# Fitting a minibinder to a DUF2750 protein

The surface this binder covers combines a helix bearing tryptophan, glycine and arginine, neighbouring strands, and a loop with a second tryptophan. It belongs to a DUF2750 domain-containing protein from Nitrospinaceae.

Target sequence: MSQEMDENQFQTLIKLDPGQRYRFAIQKFIETEEVWSLAEDQLWAVGQDPMGRQFLPIWPHPDLANRCRTNNWTGYHPRVITLKAWQERWISGIHSANKFISVFPVPKAGAVMVSPERMRRDLDAQMNLGNQ

The starting binder is a helical protein of 93 residues: DDDDDDDDDDDDLNLVRPYSVDDLLFYLMRIEDRIEQSTRLDALLYYRKLIERLIKVVERRLARRDTEKTRELLERARRARDWANEAIERLRR

Modelled complex:
């Protein structure tokens, strides 16, 4: 079924601080079993902060990712990664590539940047609560 | 012949130079995503071909500079090739 996000939902979410957006995203990744990023034909979107740290941006919804297609990412489009693939291949790949994960970045605001291992722990902790 | 970096076999990667082992790993992860999502035989055969070309590039890098990251990338690329082969076999049944 369509999961379009209306403008009111978008505006509410982007006003959350980075920590609130992180917690929201973790919950949604588990609820939907989906992690969204941006990709084009050959590459995934990779950002770099002023300190030179590279990161993969991710969002809990494709419409959120789509609204962040700016500047270097205008040729990219939302692409789903299943939570299963995320846990089995992506966390280790991002770690091996010496990159961070930027969770739910929004225009003109910072985002939580986490190591892949920290995100694995946060996902595991949240899933264990849900399995009770 | 084996050390000819001008060999056209590598042009199918079409990555902007210079590209690091980290860049090649993310390139491989894009192909893995496509294998996972694909239900078409012709697409899977193409993705396997891309992986085989990537393996050649990574093997040449190992010959010039042997690092743990490059060995891990090679191992992952070989597993992705196996995955593509398994997917191809399922569609040919």
């Amino acid at each position: 079924m369509s999961q379009e996000m209306d403008e009111n939902q978008f505006q509410t979410l982007i006003k959350l601080d980075p920590g609130q957006r992180y917690r929201f995203a973790i919950q949604k990744f588990i609820e939907t079993e989906e992690v969204w990023s941006l990709a084009e034909d050959q590459l995934w979107a990779v950002g770099q902060d002023p300190m030179g740290r590279q990161f993969l941006p991710i969002w809990p919804h494709p419409d959120l990712a789509n609204r962040c297609r700016t500047n270097n990412w205008t040729g990219y489009h939302p692409r789903v990664i299943t939570l299963k693939a995320w846990q089995e291949r992506w966390i280790s790949g991002i770690h091996s590539a010496n990159k961070f994960i930027s969770v739910f970045p929004v225009p003109k605001a910072g985002a939580v940047m986490v190591s892949p291992e920290r995100m694995r722990r946060d996902l595991d902790a949240q899933m264990n609560l849900g399995n009770q | 012949d084996d050390d000819d970096d001008d060999d056209d076999d590598d042009d199918d990667l079409n990555l902007v130079r210079p590209y690091s082992v980290d860049d090649l790993l993310f390139y491989l992860m894009r192909i893995e995503d496509r294998i996972e999502q694909s239900t078409r035989l012709d697409a899977l055969l193409y993705y396997r071909k891309l992986i085989e070309r990537l393996i050649k590039v990574v093997e040449r890098r190992l010959a010039r500079r042997d690092t743990e990251k490059t060995r891990e990338l090679l191992e992952r690329a070989r597993r992705a090739r196996d995955w593509a082969n398994e997917a191809i076999e399922r569609l040919r049944r």

All structures and binding outcomes here come from computation, not measurement. Each round mutates the binder, starting from the best design so far, and compares the result with that design.

## Round 1: aspartate 22 to asparagine, arginine 30 to leucine

Problem: What happens when the binder's second helix gives up two charges?

Solution: The variant ranks far worse, with no reliable placement on the target. Asp22 originally rests against the target's Ala97, while Arg30 lies along target Ala39, Gln42 and Trp44 and hydrogen-bonds to the Glu40 backbone. Leucine cannot make that bond, though either mutation could be responsible.

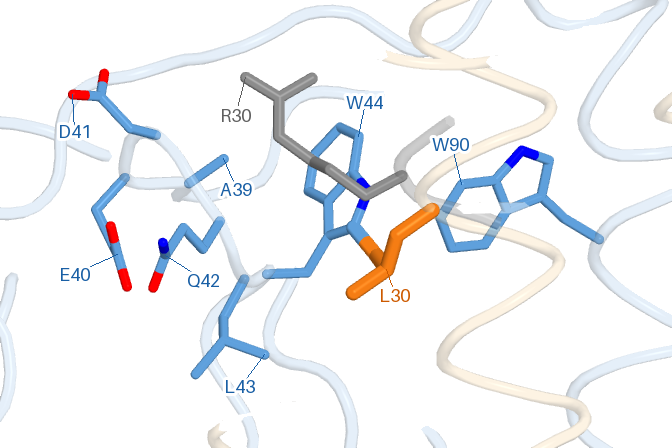
Arginine 30 to leucine near target Glu40, Gln42 and Trp44, with the old side chain gray, the new one orange and target residues blue. These views use one predicted model apiece and draw its polar contacts as dashes; the discussion ignores those that don't recur across predictions.

## Round 2: leucine 13 to tyrosine, aspartate 33 to tyrosine

Problem: How do tyrosines fare in the first and second helices?

Solution: They underperform badly in silico, leaving the binding geometry uncertain. Leu13 uses its backbone to hydrogen-bond with target Gln42, and Asp33 touches target Trp44 and forms a salt bridge with Arg79. Lost charge or added bulk could explain the result.

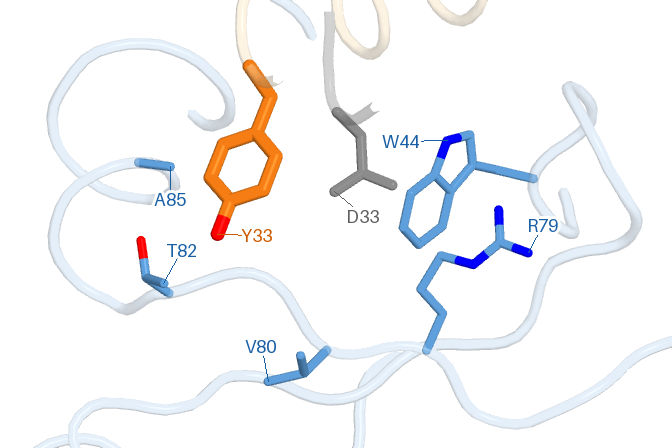
Aspartate 33 to tyrosine near target Trp44 and Arg79.

## Round 3: arginine 76 to tyrosine

Problem: Can an aromatic ring replace this arginine in the fourth helix?

Solution: The model finds binding far less likely and offers no dependable arrangement. Arg76 sits near the like charge of target Arg89 but also hydrogen-bonds to its backbone. That bond, made by a long, flexible residue, may matter more than the repulsion.

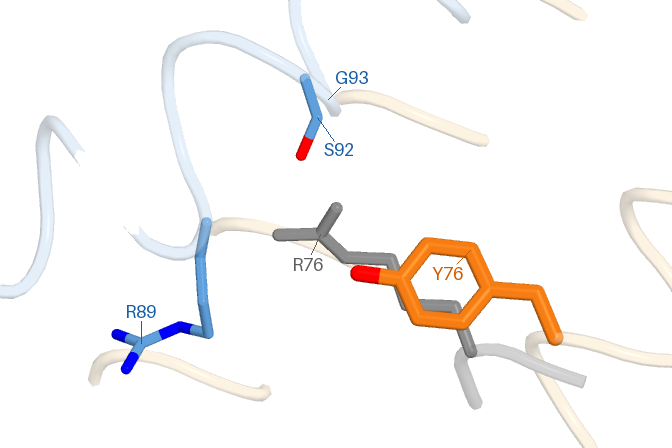
Arginine 76 to tyrosine beside target Arg89, Ser92 and Gly93.

## Round 4: lysine 69 to threonine, arginine 76 to threonine

Problem: What about small, polar residues along the fourth helix?

Solution: This pair is predicted to weaken binding greatly, and no clear complex emerges. Lys69 only grazes target Ser96 and Asn98. Threonine is probably too short to keep Arg76's bond to the target backbone, although the mutations are not separated.

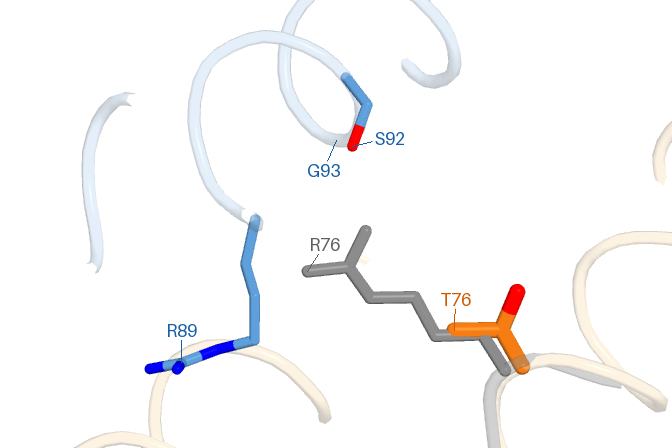
Arginine 76 to threonine, overlaid on the earlier design's pose, near target Arg89 and Ser92.

## Round 5: arginine 34 to leucine, glutamate 36 to valine

Problem: Does the second helix benefit from hydrophobic residues here?

Solution: The design ranks much worse, and its position becomes uncertain. In the starting binder, Arg34 pairs with target Asp41 and Glu36 with target Arg89. Neither replacement can form a salt bridge, a plausible reason for the drop.

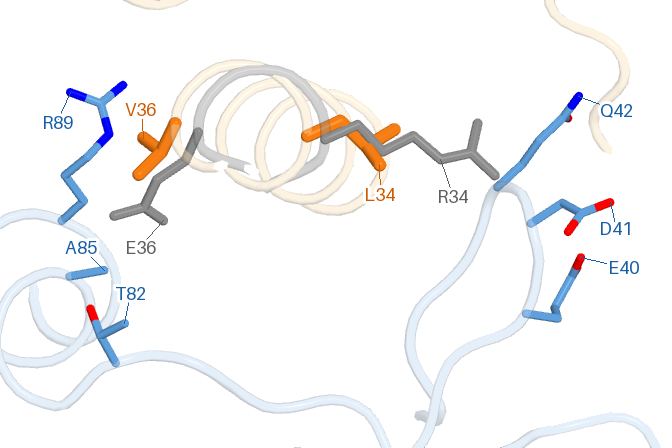
Arginine 34 to leucine and glutamate 36 to valine, with target Asp41 and Arg89.

## Round 6: methionine 29 to tyrosine

Problem: How does a larger side chain do midway along the second helix?

Solution: The modelled interaction gets much weaker, with no trustworthy fit. Met29 nestles against target Trp90 and Gly93. Glycine lets a partner approach the helix closely, and a rigid ring may not settle there as flexible methionine does.

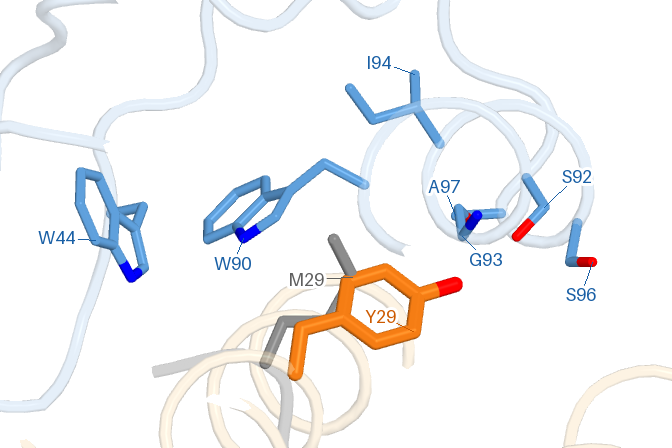
Methionine 29 to tyrosine near target Trp90 and Gly93.

## Round 7: arginine 30 to glutamine

Problem: What does a neutral, polar residue do at position 30?

Solution: It underperforms severely in silico and yields no convincing complex. Glutamine removes the like charge near target Arg79, but may also forfeit arginine's contacts with the target loop from Ala39 to Trp44. Relieving repulsion is apparently not enough.

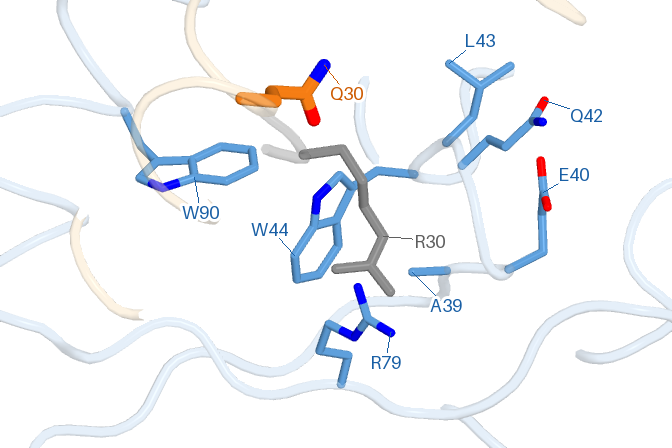
Arginine 30 to glutamine near target Glu40, Trp44 and Arg79.

## Round 8: leucine 50 to valine

Problem: Does shortening a residue in the third helix matter?

Solution: The variant ranks worse and cannot be placed with confidence. Leu50 has no consistent contact with the target, so the interface offers no explanation. Valine favors helices less than leucine and might disturb the binder's fold.

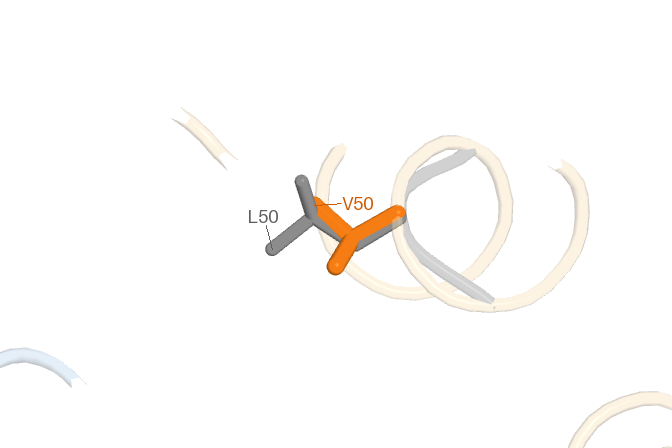
Leucine 50 to valine, overlaid on the earlier design's pose, with no target residue close enough to draw.

## Round 9: aspartate 23 to glutamate

Problem: What does one extra methylene do early in the second helix?

Solution: It is predicted to strengthen binding greatly, and this becomes the best design so far. Asp23 has no lasting target contact, whereas Glu23 reaches target Leu43. Binder Tyr19 also gains contact with target Gln42, and Asp22 forms a salt bridge with target Lys99. Meanwhile, binder Leu25 leaves target Ser96 and Ala97, and Phe26 leaves Val46. The added reach seems to help reseat the helix.

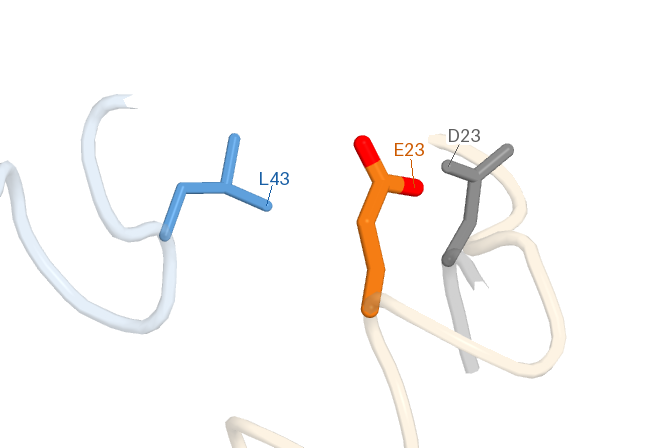
Aspartate 23 to glutamate beside target Leu43.

## Round 10: arginine 17 to phenylalanine, tyrosine 19 to asparagine

Problem: What if the loop before the second helix carries its aromatic ring elsewhere?

Solution: Binding is far less likely, by the model, and the arrangement is unresolved. Arg17 only brushes target Leu43, but Tyr19 covers both Gln42 and Leu43. Small, polar asparagine may offer too little surface, though phenylalanine could also contribute.

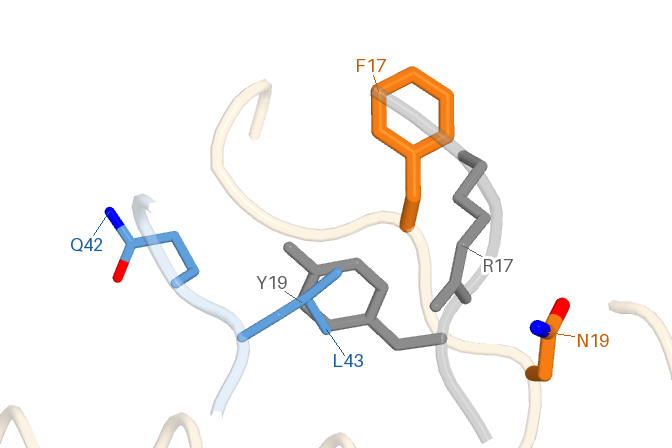
Tyrosine 19 to asparagine and arginine 17 to phenylalanine, overlaid on the earlier design's pose, near target Gln42 and Leu43.

## Round 11: aspartate 12 to methionine

Problem: How does a hydrophobic residue fare in the acidic first helix?

Solution: The design ranks far worse. Asp12 has no stable target contact, and Met12 merely skims target Gln42. Binder Phe26 gains contact with target Ile94, while Arg76 loses a hydrogen bond to target Ser92. These small shifts do not readily explain so large a drop.

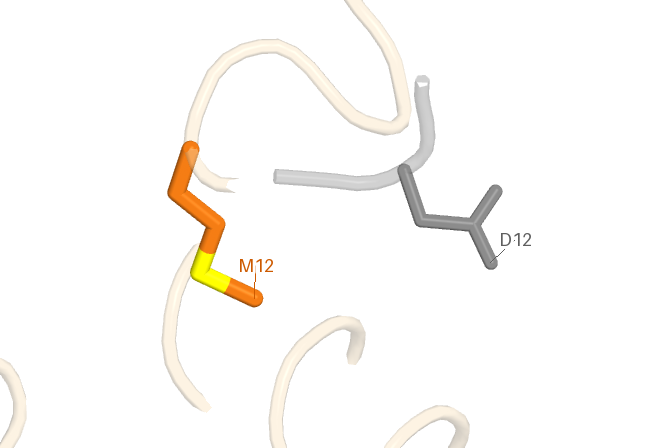
Aspartate 12 to methionine, with the old binder overlaid on the new pose and no target residue close enough to draw.

## Round 12: leucine 25 to isoleucine, glutamate 36 to leucine

Problem: Can the second helix take a leucine isomer and a further hydrophobic residue?

Solution: The modelled interaction becomes far weaker, without a credible placement. Leu25 lies against target Gly93, where isoleucine's branching may fit poorly. Glu36, though near target Glu88, forms salt bridges with Lys84 and Arg89 that leucine cannot replace. Either mutation may be costly.

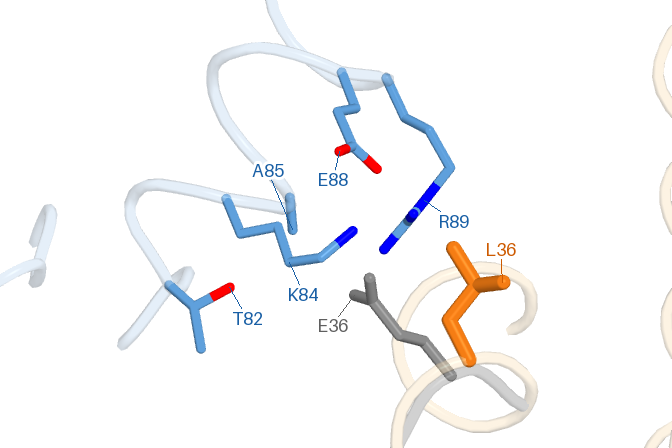
Glutamate 36 to leucine, overlaid on the earlier design's pose, near target Lys84, Glu88 and Arg89.

## Round 13: arginine 30 to aspartate, glutamate 32 to leucine

Problem: What follows from reversing one charge and removing another?

Solution: The pair outperforms the best design so far in silico and is carried forward. Arg30 by now presses against the like-charged target Arg79, whereas Asp30 forms a salt bridge with it and touches Trp44. Leu32 gives up glutamate's salt bridge to target Arg89 but still rests against it.

Elsewhere, binder Met29 gains contact with Arg89 as Arg76 and Trp83 lose theirs. Turning repulsion into attraction, which glutamine could not do, is a plausible explanation, but neither mutation is tested alone.

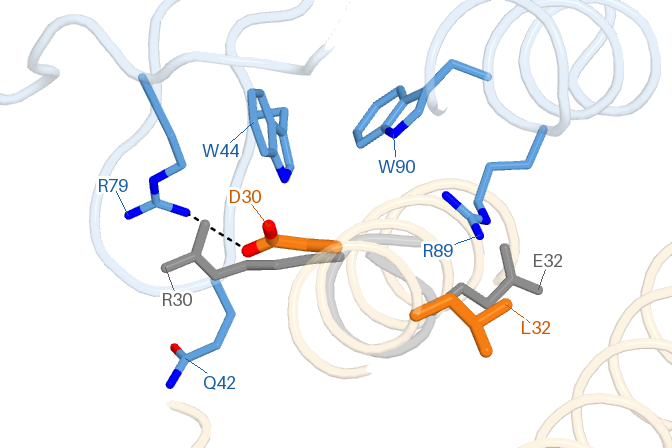
Arginine 30 to aspartate and glutamate 32 to leucine, with target Trp44, Arg79 and Arg89.

## Round 14: methionine 29 to tyrosine

Problem: How does this mutation behave in the updated binder?

Solution: Once more it ranks far worse, with no reliable geometry. Met29 now fits against target Arg89, Trp90 and Gly93. The same result in two backgrounds suggests that this space suits a slender chain better than a ring.

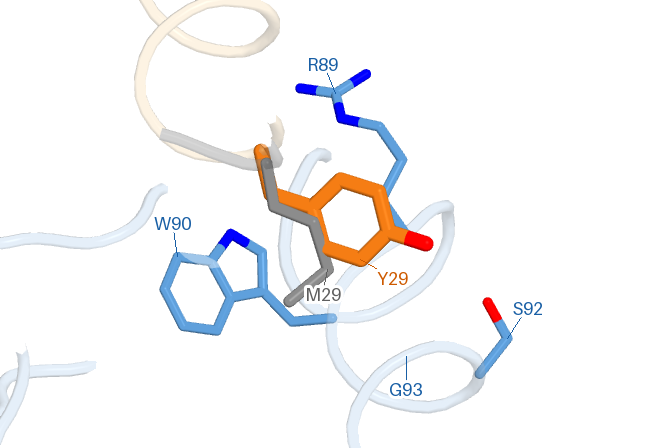
Methionine 29 to tyrosine beside target Arg89, Trp90 and Gly93.

## Round 15: phenylalanine 26 to leucine, aspartate 33 to leucine

Problem: Can leucine stand in for both an aromatic and an acidic residue?

Solution: The mutations are predicted to weaken binding sharply. Phe26 fills a site formed by target Trp44, Trp90, Ile94, Ala97 and Lys99, while Leu26 only grazes Val46 and Lys99. Leu33 touches target Trp44 and Ile81 but loses aspartate's salt bridge to Arg89 and hydrogen bond to Trp90. The new hydrophobic contacts apparently cannot offset the combined losses.

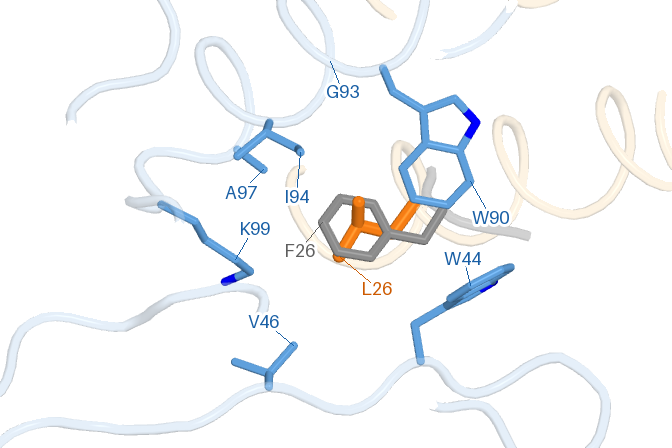
Phenylalanine 26 to leucine among target Trp44, Trp90, Ile94 and Lys99.

## Round 16: tyrosine 19 to methionine, glutamate 36 to aspartate

Problem: What comes of a flexible loop residue and a shorter acid?

Solution: The modelled interaction gets stronger, making this the best design so far. Met19 loses tyrosine's hydrogen bond to target Gln42 but still covers Gln42 and Leu43. Asp36 keeps the salt bridge to target Arg89, loses the one to Lys84 and no longer crowds Glu88.

Binder Asn14 also gains a backbone hydrogen bond to target Gln42, and Val16 meets target Asp41 and Leu43. A closer loop fit, reduced repulsion or both may account for the gain.

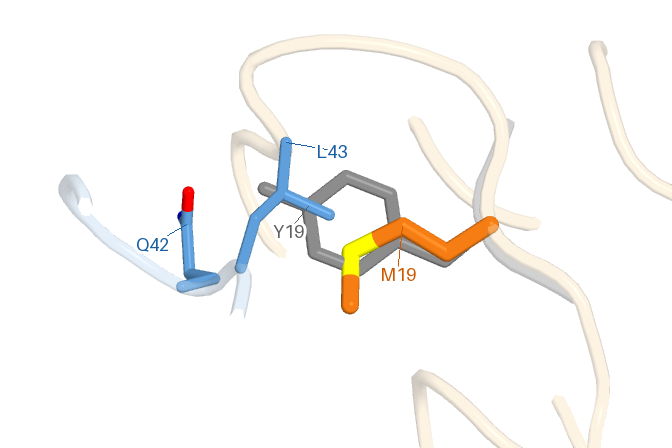
Tyrosine 19 to methionine beside target Gln42 and Leu43.

## Round 17: aspartate 4 to serine, aspartate 5 to glycine

Problem: Does trimming charge near the binder's N-terminus matter?

Solution: The variant ranks about the same and is not kept. Neither position holds a steady target contact before or after, which fits the neutral result.

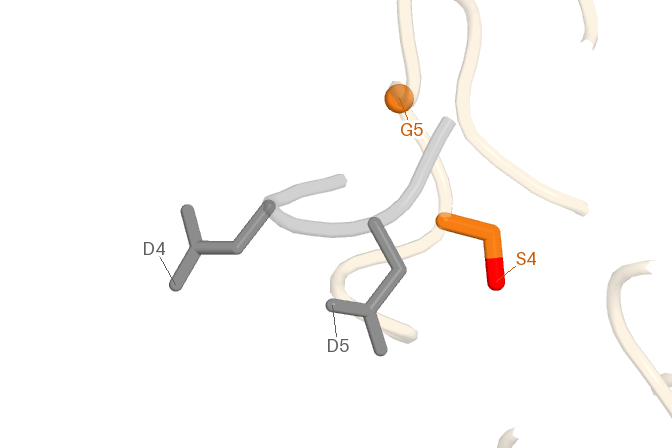
Aspartate 4 to serine and aspartate 5 to glycine, with the old binder overlaid on the new pose and no target residue close enough to draw.

## Round 18: arginine 64 to alanine, tryptophan 83 to histidine

Problem: How do smaller residues fare in the third and fourth helices?

Solution: Predicted binding is essentially unchanged, and the mutations are left behind. Position 64 makes no regular target contact in either form, and His83, like Trp83, only brushes target Arg89.

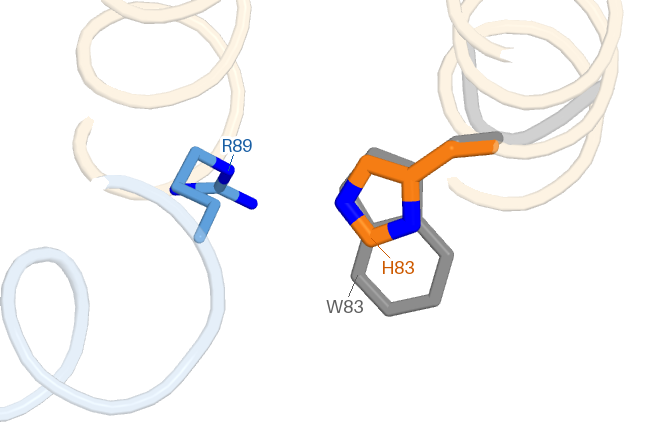
Tryptophan 83 to histidine near target Arg89.

## Round 19: aspartate 30 to glycine, arginine 76 to glycine

Problem: What happens when two helical positions lose their side chains?

Solution: The design underperforms in silico. Gly30 loses the salt bridge to target Arg79 and only skims Trp44 and Trp90. Gly76 gives up arginine's hydrogen bonds to target Ser92 and Ser96. Binder Phe26 gains contacts, but the binder loop loses some of its hold on target Asp41 and Gln42. Both lost bonds and glycine's tendency to loosen helices could contribute.

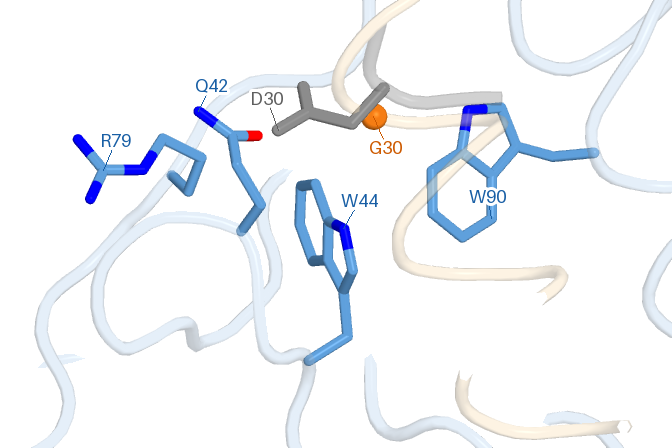
Aspartate 30 to glycine near target Trp44, Arg79 and Trp90.

## The resulting design

The overall best comes from round 16 and carries Met19, Glu23, Asp30, Leu32 and Asp36. It ranks far better than the start, with a confidently predicted interface.

Its sequence: DDDDDDDDDDDDLNLVRPMSVDELLFYLMDILDRIDQSTRLDALLYYRKLIERLIKVVERRLARRDTEKTRELLERARRARDWANEAIERLRR

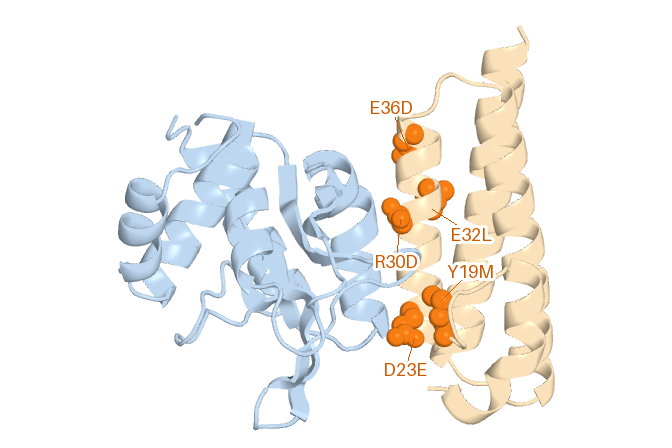
The whole final complex, with the target pale blue, the binder pale orange and side chains that differ from the start as orange spheres.

## What this target wants

The predictions favor a helix with a close-fitting hydrophobic centre: aromatic Phe26 against the target's Trp44, Trp90 and Ile94, and Leu25 and flexible Met29 over target Gly93.

Around that centre, they favor acids facing the target's positive charges: binder Asp22 at Lys99, Asp30 at Arg79, and Asp33 and Asp36 at Arg89, against which Leu32 also rests. Glutamate at binder position 23 is the one gain traced to a single mutation. At the edges, binder Val16 and Met19 cover target Leu43, while long, polar Arg76 hydrogen-bonds to target Ser92 and Ser96.

The predictions argue against tyrosine at binder positions 29 or 76 and, as single mutations, glutamine at 30, methionine at 12 or valine at 50. On the less certain evidence of paired mutations, they also discourage shrinking Phe26 or Arg76, placing asparagine at 19, and replacing the acids at 33 and 36 with hydrophobic residues.